Nanobody mutations against ribosomal protein bS20

The target is small ribosomal subunit protein bS20 from Synechococcus.

Target sequence: MANIKSAQKRIAVAERNRLRNRMYNAGVRTLVKKCLGACTAHGAHPDEAGRELVTTSVRAAFSRIDKAVKRGVLHRNAAAHQKSRLSRVVKQALEPAPPAPSAHG

Starting nanobody, numbered sequentially: QVQLQESGGGLVQPGGSLRLSCAASGFLDDYLALYWVRQAPGEGREWVSVIIQGFGFTYYADSVKGRFTIARDNVKNTLYLLMDSLKSDDTAVYYCAASKRIFPRPEAIDHWGQGTQVTVSS

Here is the predicted structure of the unmutated complex.
């Protein structure tokens, strides 16, 4: 009897945690997708509005990653890695393209 | 070094469909971004679609969103562009391209295909 109730509680806790983690990860994924989309659009047609959208989008993604850490959904080290990946891409998008000799492979 | 070869272009009526293929020799996985880019007569090159490998996202220019689909077949080492609801404005030479940088500027593109002509006319 006690083992059945304990197993049912563990199943319910596991499901709640799974749904919560999915919700936060989807939120992070959505904001990262928006940020990379802004980077792509800005890279194709650089302008001041695109630069501002990239900057705003990366701040939103970082804020959501920080919230995931605060809520215990994401480990601090994993968050730092994700921010570092995204930050490098954003920096490339906001910098001029390299000179033509650097562009051929 | 990767080499890229486009195919599947042709003449099609407005509202028609085409599938472009880009066969690659070499390792596409070394490249962060795989693009379809087009160039209409008398115009510069315009990005159409991109796969950002590693992040798992695809993006489309506003002019083609909802009509075109980019896909990669890892087994065949081939990049595809499925084009539906074609318009005369889509007439261009279409190139596939691979880059180690995410952003499709000419200076950032490492490799280009030779191009395939798509002509949409009434």

All structures and binding effects here are computed predictions that only experiments could confirm.

Trial 1 makes the mutation F57E in the binder's CDR2, and the modelled interaction gets much weaker. F57 lies against target R29, V32, K33 and L36, whereas the glutamate variant cannot be placed reliably. A charged group is probably a poor cover for this helical patch, even with two basic residues nearby. The starting sequence remains the working design.

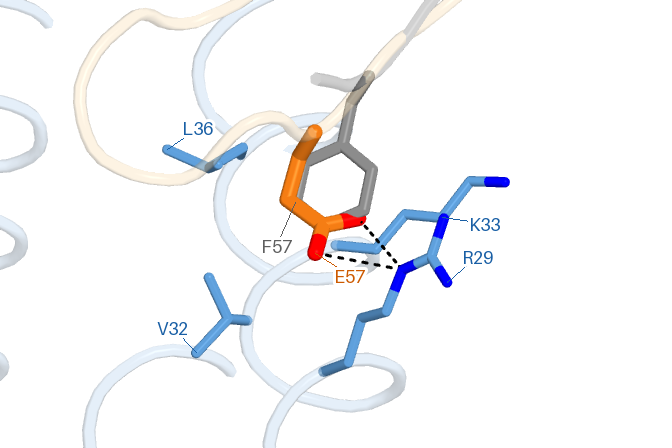
F57E, with the old side chain gray, the new one orange, and target R29, V32, K33 and L36 blue. These views use one predicted model apiece and draw its polar contacts as dashes; the text goes by what most predictions agree on, which may be fewer bonds.

With F55R in trial 2, the modelled interaction also weakens sharply. This CDR2 ring rests on target V32, L36 and R85, and arginine leaves the binding position uncertain. It would bring a positive charge near both hydrophobic residues and another arginine, a likely mismatch.

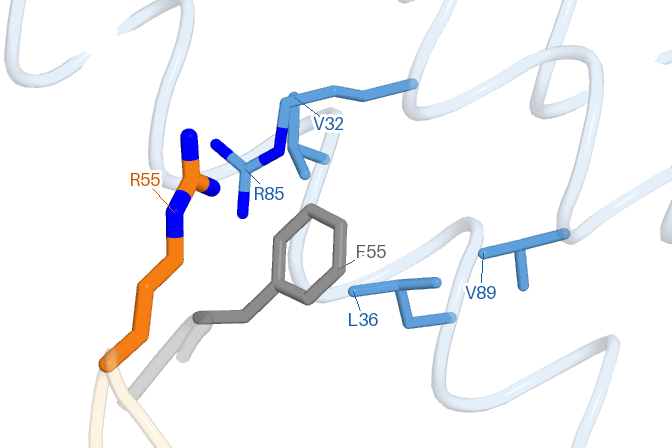
F55R laid onto the earlier design's pose, with target V32, L36, R85 and V89.

Trial 3, E107R in CDR3, leaves the modelled interaction about the same. The glutamate has no steady partner, and arginine only grazes target P101. Binder K100 and F103 pick up contacts without evident benefit, so E107 stays.

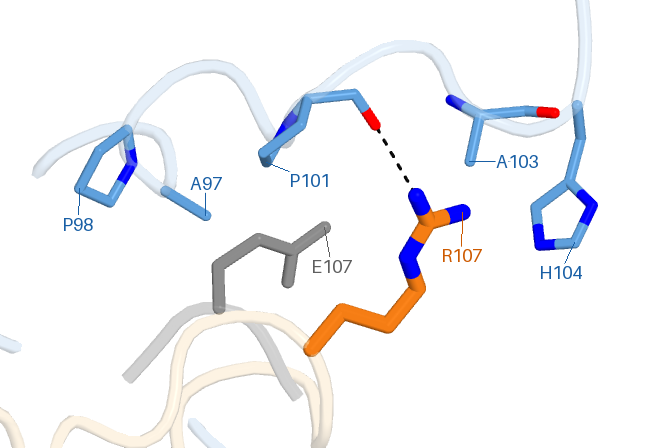
E107R with target A97, P98 and P101.

Trial 4 tries F55S, which makes the modelled interaction far weaker. Again no dependable binding position emerges. Serine is presumably too small and polar to replace the ring over target V32 and L36, suggesting that charge is not the only way to spoil this site.

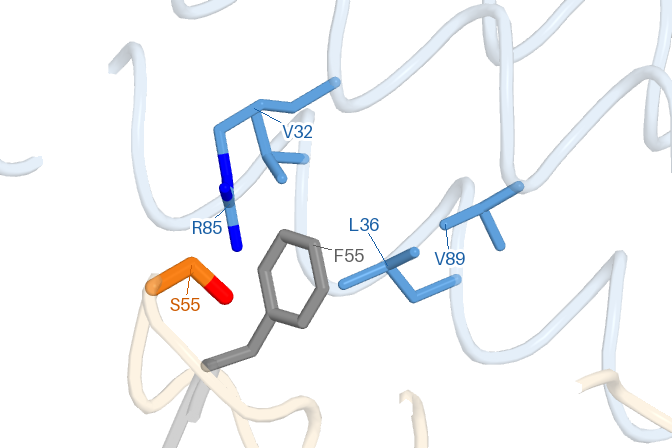
F55S with target V32, L36, R85 and V89.

In trial 5, F103L in CDR3 strengthens the modelled interaction. Phenylalanine contacts target T40 and V89, while leucine sits against G43 and A97. Binder I102 now reaches target T40, and binder P104 meets G43 and A44, although binder R105 leaves target A97. The smaller side chain may let the loop settle more closely along the helix. F103L enters the working design.

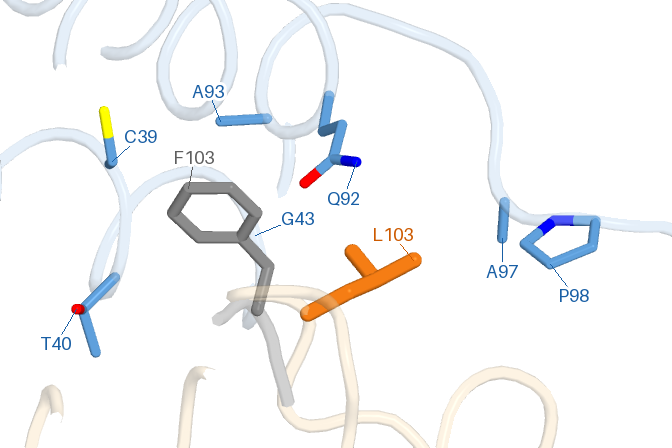
F103L with target T40, G43 and A97.

The mutation in trial 6 is the neighbouring I102L, and the modelled interaction gets stronger again. Isoleucine touches target C39, T40 and V89, of which leucine keeps only V89. Elsewhere, binder W47, I52 and P104 gain contacts with target A44, L36 and T40, respectively. Moving the side-chain branch away from the backbone may help the surrounding residues fit. I102L is carried forward.

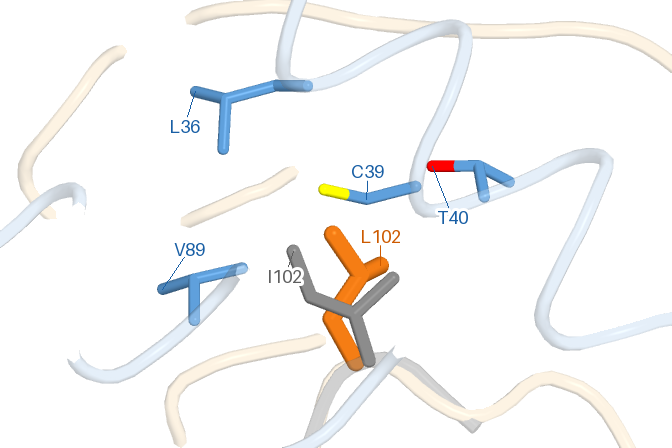
I102L with target L36, C39, T40 and V89.

Trial 7 introduces G54D in CDR2, with little change in the modelled interaction. The binder's backbone hydrogen bond to target R85 survives, and aspartate adds salt bridges to R85 and R88. The cost of stripping water from these charges may cancel their attraction. G54 is retained.

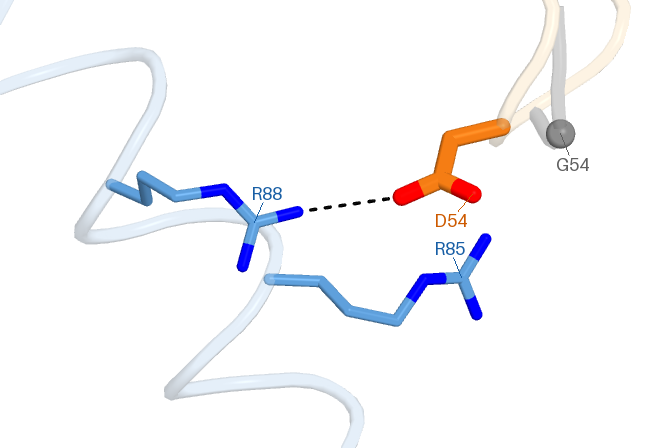
G54D with target R85 and R88.

After R101Y in trial 8, the modelled interaction holds steady. This CDR3 arginine hydrogen-bonds to the backbone of target Q92 and lies against Q92 and P98. Tyrosine keeps just the Q92 packing, and binder L103 loses target G43. The hydrogen bond seems dispensable, but the mutation brings no gain and is set aside.

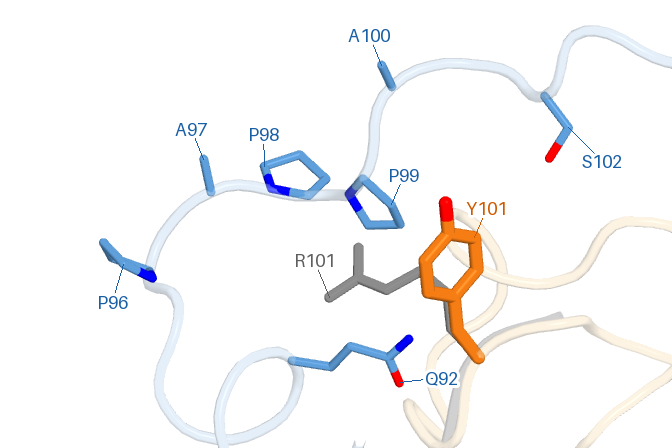
R101Y with target Q92, A97 and P98.

Trial 9 tests R105V in CDR3, and the modelled interaction is essentially unchanged. Arginine hydrogen-bonds to the backbone of target G43 and contacts A44, whereas valine only brushes G43, A44 and A97. Either the arginine contributes little, or a new contact between binder E107 and target A100 compensates. R105 stays.

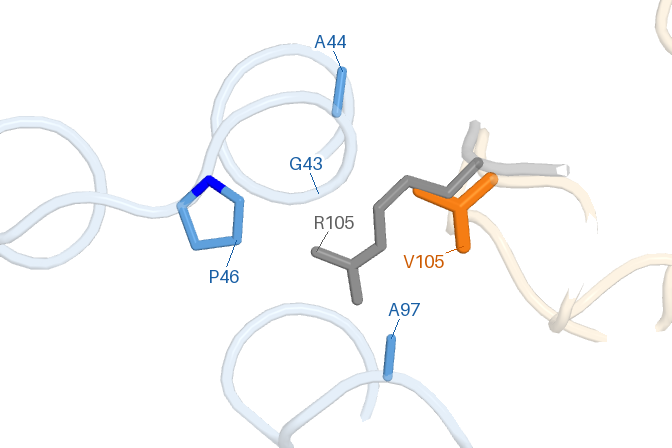
R105V with target G43, A44 and A97.

L103V, in trial 10, makes the modelled interaction neither stronger nor weaker. The shorter valine keeps target G43 but no longer reaches A97. Both aliphatic residues appear to suit this spot better than the original ring, and the working design keeps leucine.

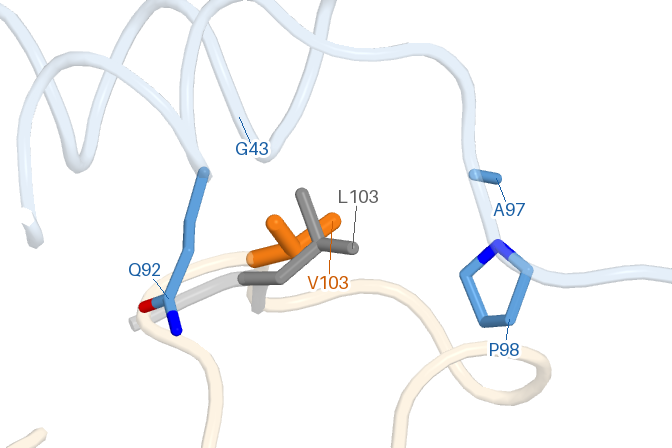
L103V with target G43, Q92, A97 and P98.

Trial 11 returns to CDR2 with F57I, and the modelled interaction gets weaker. Isoleucine holds target V32 and K33 but gives up R29 and L36, and the binder's framework residue W47 loses target T40 and A44. Binder F55 gains target V89, which does not make up the difference. Hydrophobicity probably explains why this hurts less than glutamate, but spanning the patch seems to need a broad ring.

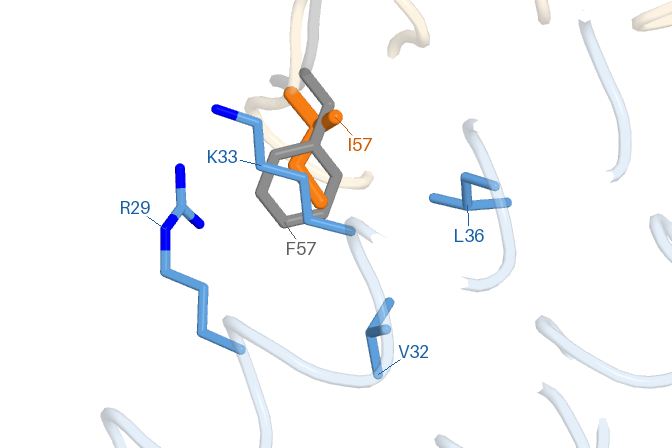
F57I with target R29, V32, K33 and L36.

In trial 12, R101F leaves the modelled interaction much as it was. Phenylalanine stays against target Q92 without the hydrogen bond and trades P98 for P99. As with tyrosine, a large side chain lying along Q92 appears sufficient. R101 is kept.

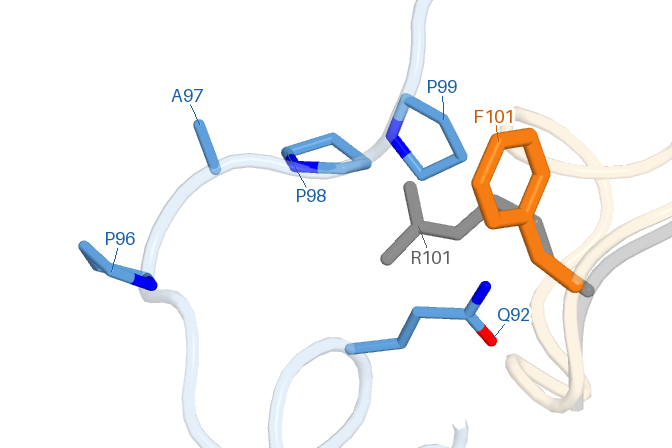
R101F with target Q92, P98 and P99.

Trial 13 puts I52M into CDR2, with no appreciable effect on the modelled interaction. Both hydrophobic side chains touch target L36. Binder L102 gains L36 too, while binder G54 loses its hydrogen bond to target R85 and binder R101 leaves P98. These shifts may balance out, and the mutation is not adopted.

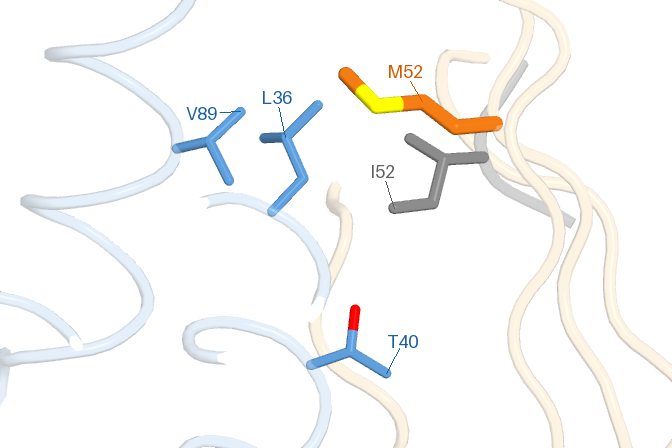
I52M with target L36, T40 and V89.

With L102Q in trial 14, the modelled interaction becomes much weaker. Glutamine keeps leucine's contact with target V89, adds L36, and hydrogen-bonds to T40 and the L36 backbone. However, binder I52, G54 and R101 lose their contacts with target L36, R85 and P98, respectively. The new bonds probably fail to repay the cost of burying an amide between hydrophobic residues.

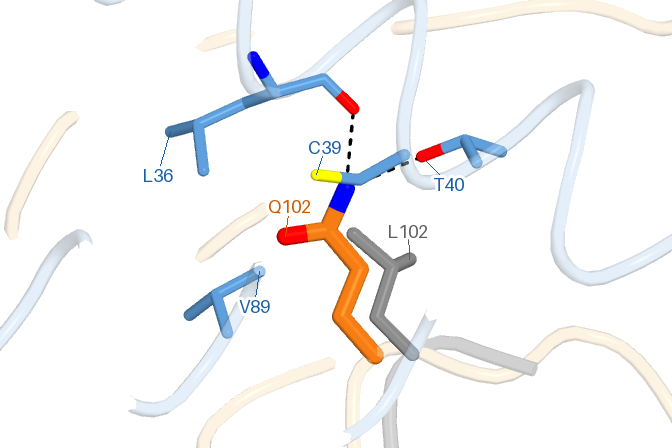
L102Q with target L36, C39, T40 and V89.

Trial 15 is K100R in CDR3, and the modelled interaction stays level. Either side chain only skims target Q92, so exchanging one positive residue for another changes little at the interface. K100 remains.

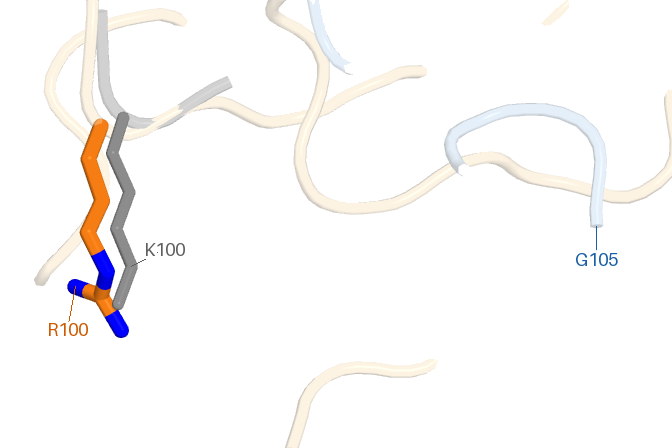
K100R with target G105.

In trial 16, F55I greatly weakens the modelled interaction. The ring's packing against target V32, L36 and R85 gives way to glancing contact with K33, L36 and R85. Binder F57 shifts from target R29 and V32 toward G37, and binder Y59 gains T40 but loses its hydrogen bond to the K33 backbone. Even a hydrophobic replacement falls short, suggesting that the ring's shape also helps position its neighbours.

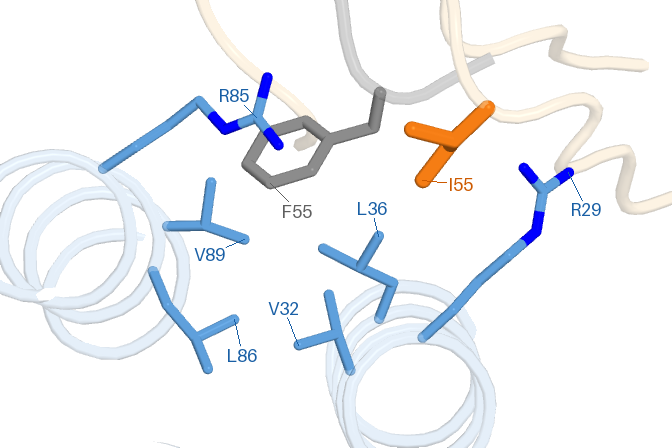
F55I with target V32, L36, R85 and V89.

Trial 17 brings in R105L, and the modelled interaction weakens. Arginine's hydrogen bond to target G43 and packing against A44 are replaced by faint contact with G43, A44 and A97. Valine does the same without penalty, so these contacts do not explain the result. Binder P104 also loses target T40 here, which may contribute.

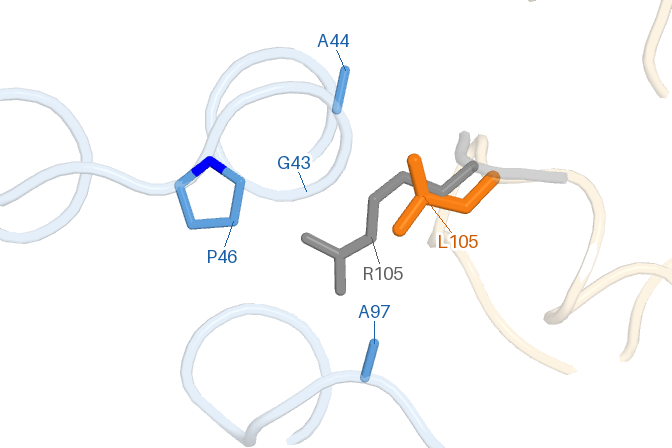
R105L with target G43, A44, P46 and A97.

Trial 18 makes I52V, and the modelled interaction gets stronger. Valine draws back to a light touch on target L36, while binder L102 gains that residue and binder R101 loses target P98. A smaller residue may leave CDR3 more room, but I52M gives the same L102 contact without benefit, so the cause is uncertain. I52V joins the working design.

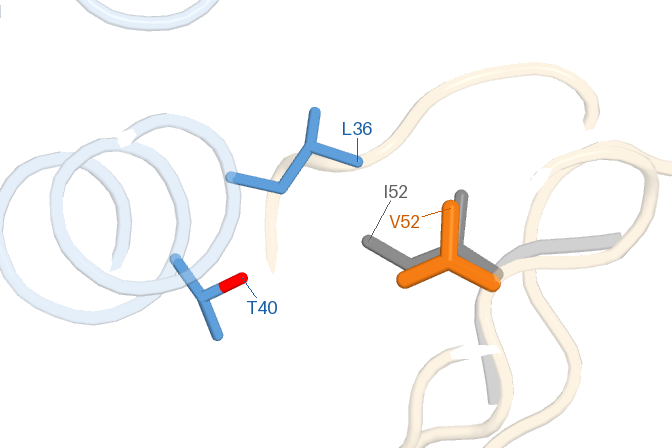
I52V with target L36 and T40.

The best design overall is I52V+I102L+F103L, with a confidently predicted interface and a modelled interaction far stronger than at the start.

Final sequence: QVQLQESGGGLVQPGGSLRLSCAASGFLDDYLALYWVRQAPGEGREWVSVIVQGFGFTYYADSVKGRFTIARDNVKNTLYLLMDSLKSDDTAVYYCAASKRLLPRPEAIDHWGQGTQVTVSS

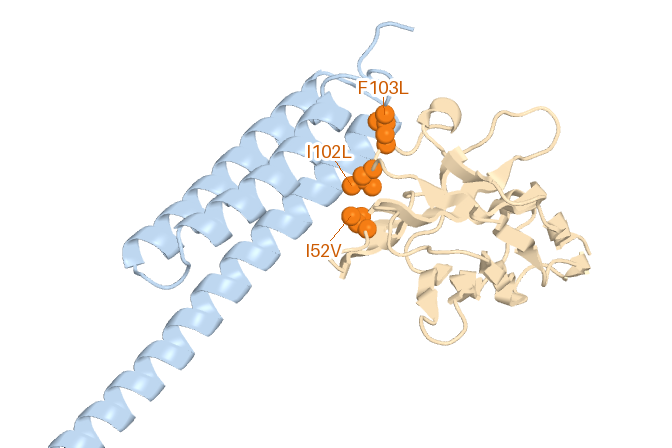
The final complex, with the target pale blue, the binder pale orange, and the side chains changed by I52V+I102L+F103L as orange spheres.

Against this target, the predictions favor phenylalanines at binder positions 55 and 57, covering the helical surface around target V32 and L36. Binder Y59 extends that cover and hydrogen-bonds to the target backbone at K33 and G37, while binder W47 rests on T40 and A44, though neither is varied here. In CDR3 they favor leucine at 102, against target L36 and V89, and leucine or valine at 103, near target G43, with binder P104 lying along the same helix. At binder position 52, the small valine does best.

The predictions argue against charged, small or branched replacements for F55, glutamate or isoleucine at 57, a polar amide at 102, and leucine at 105. Binder positions 54, 100, 101 and 107 tolerate the mutations tried but gain nothing. Predicted binding appears to depend more on well-fitted hydrophobic side chains than on added hydrogen bonds or salt bridges.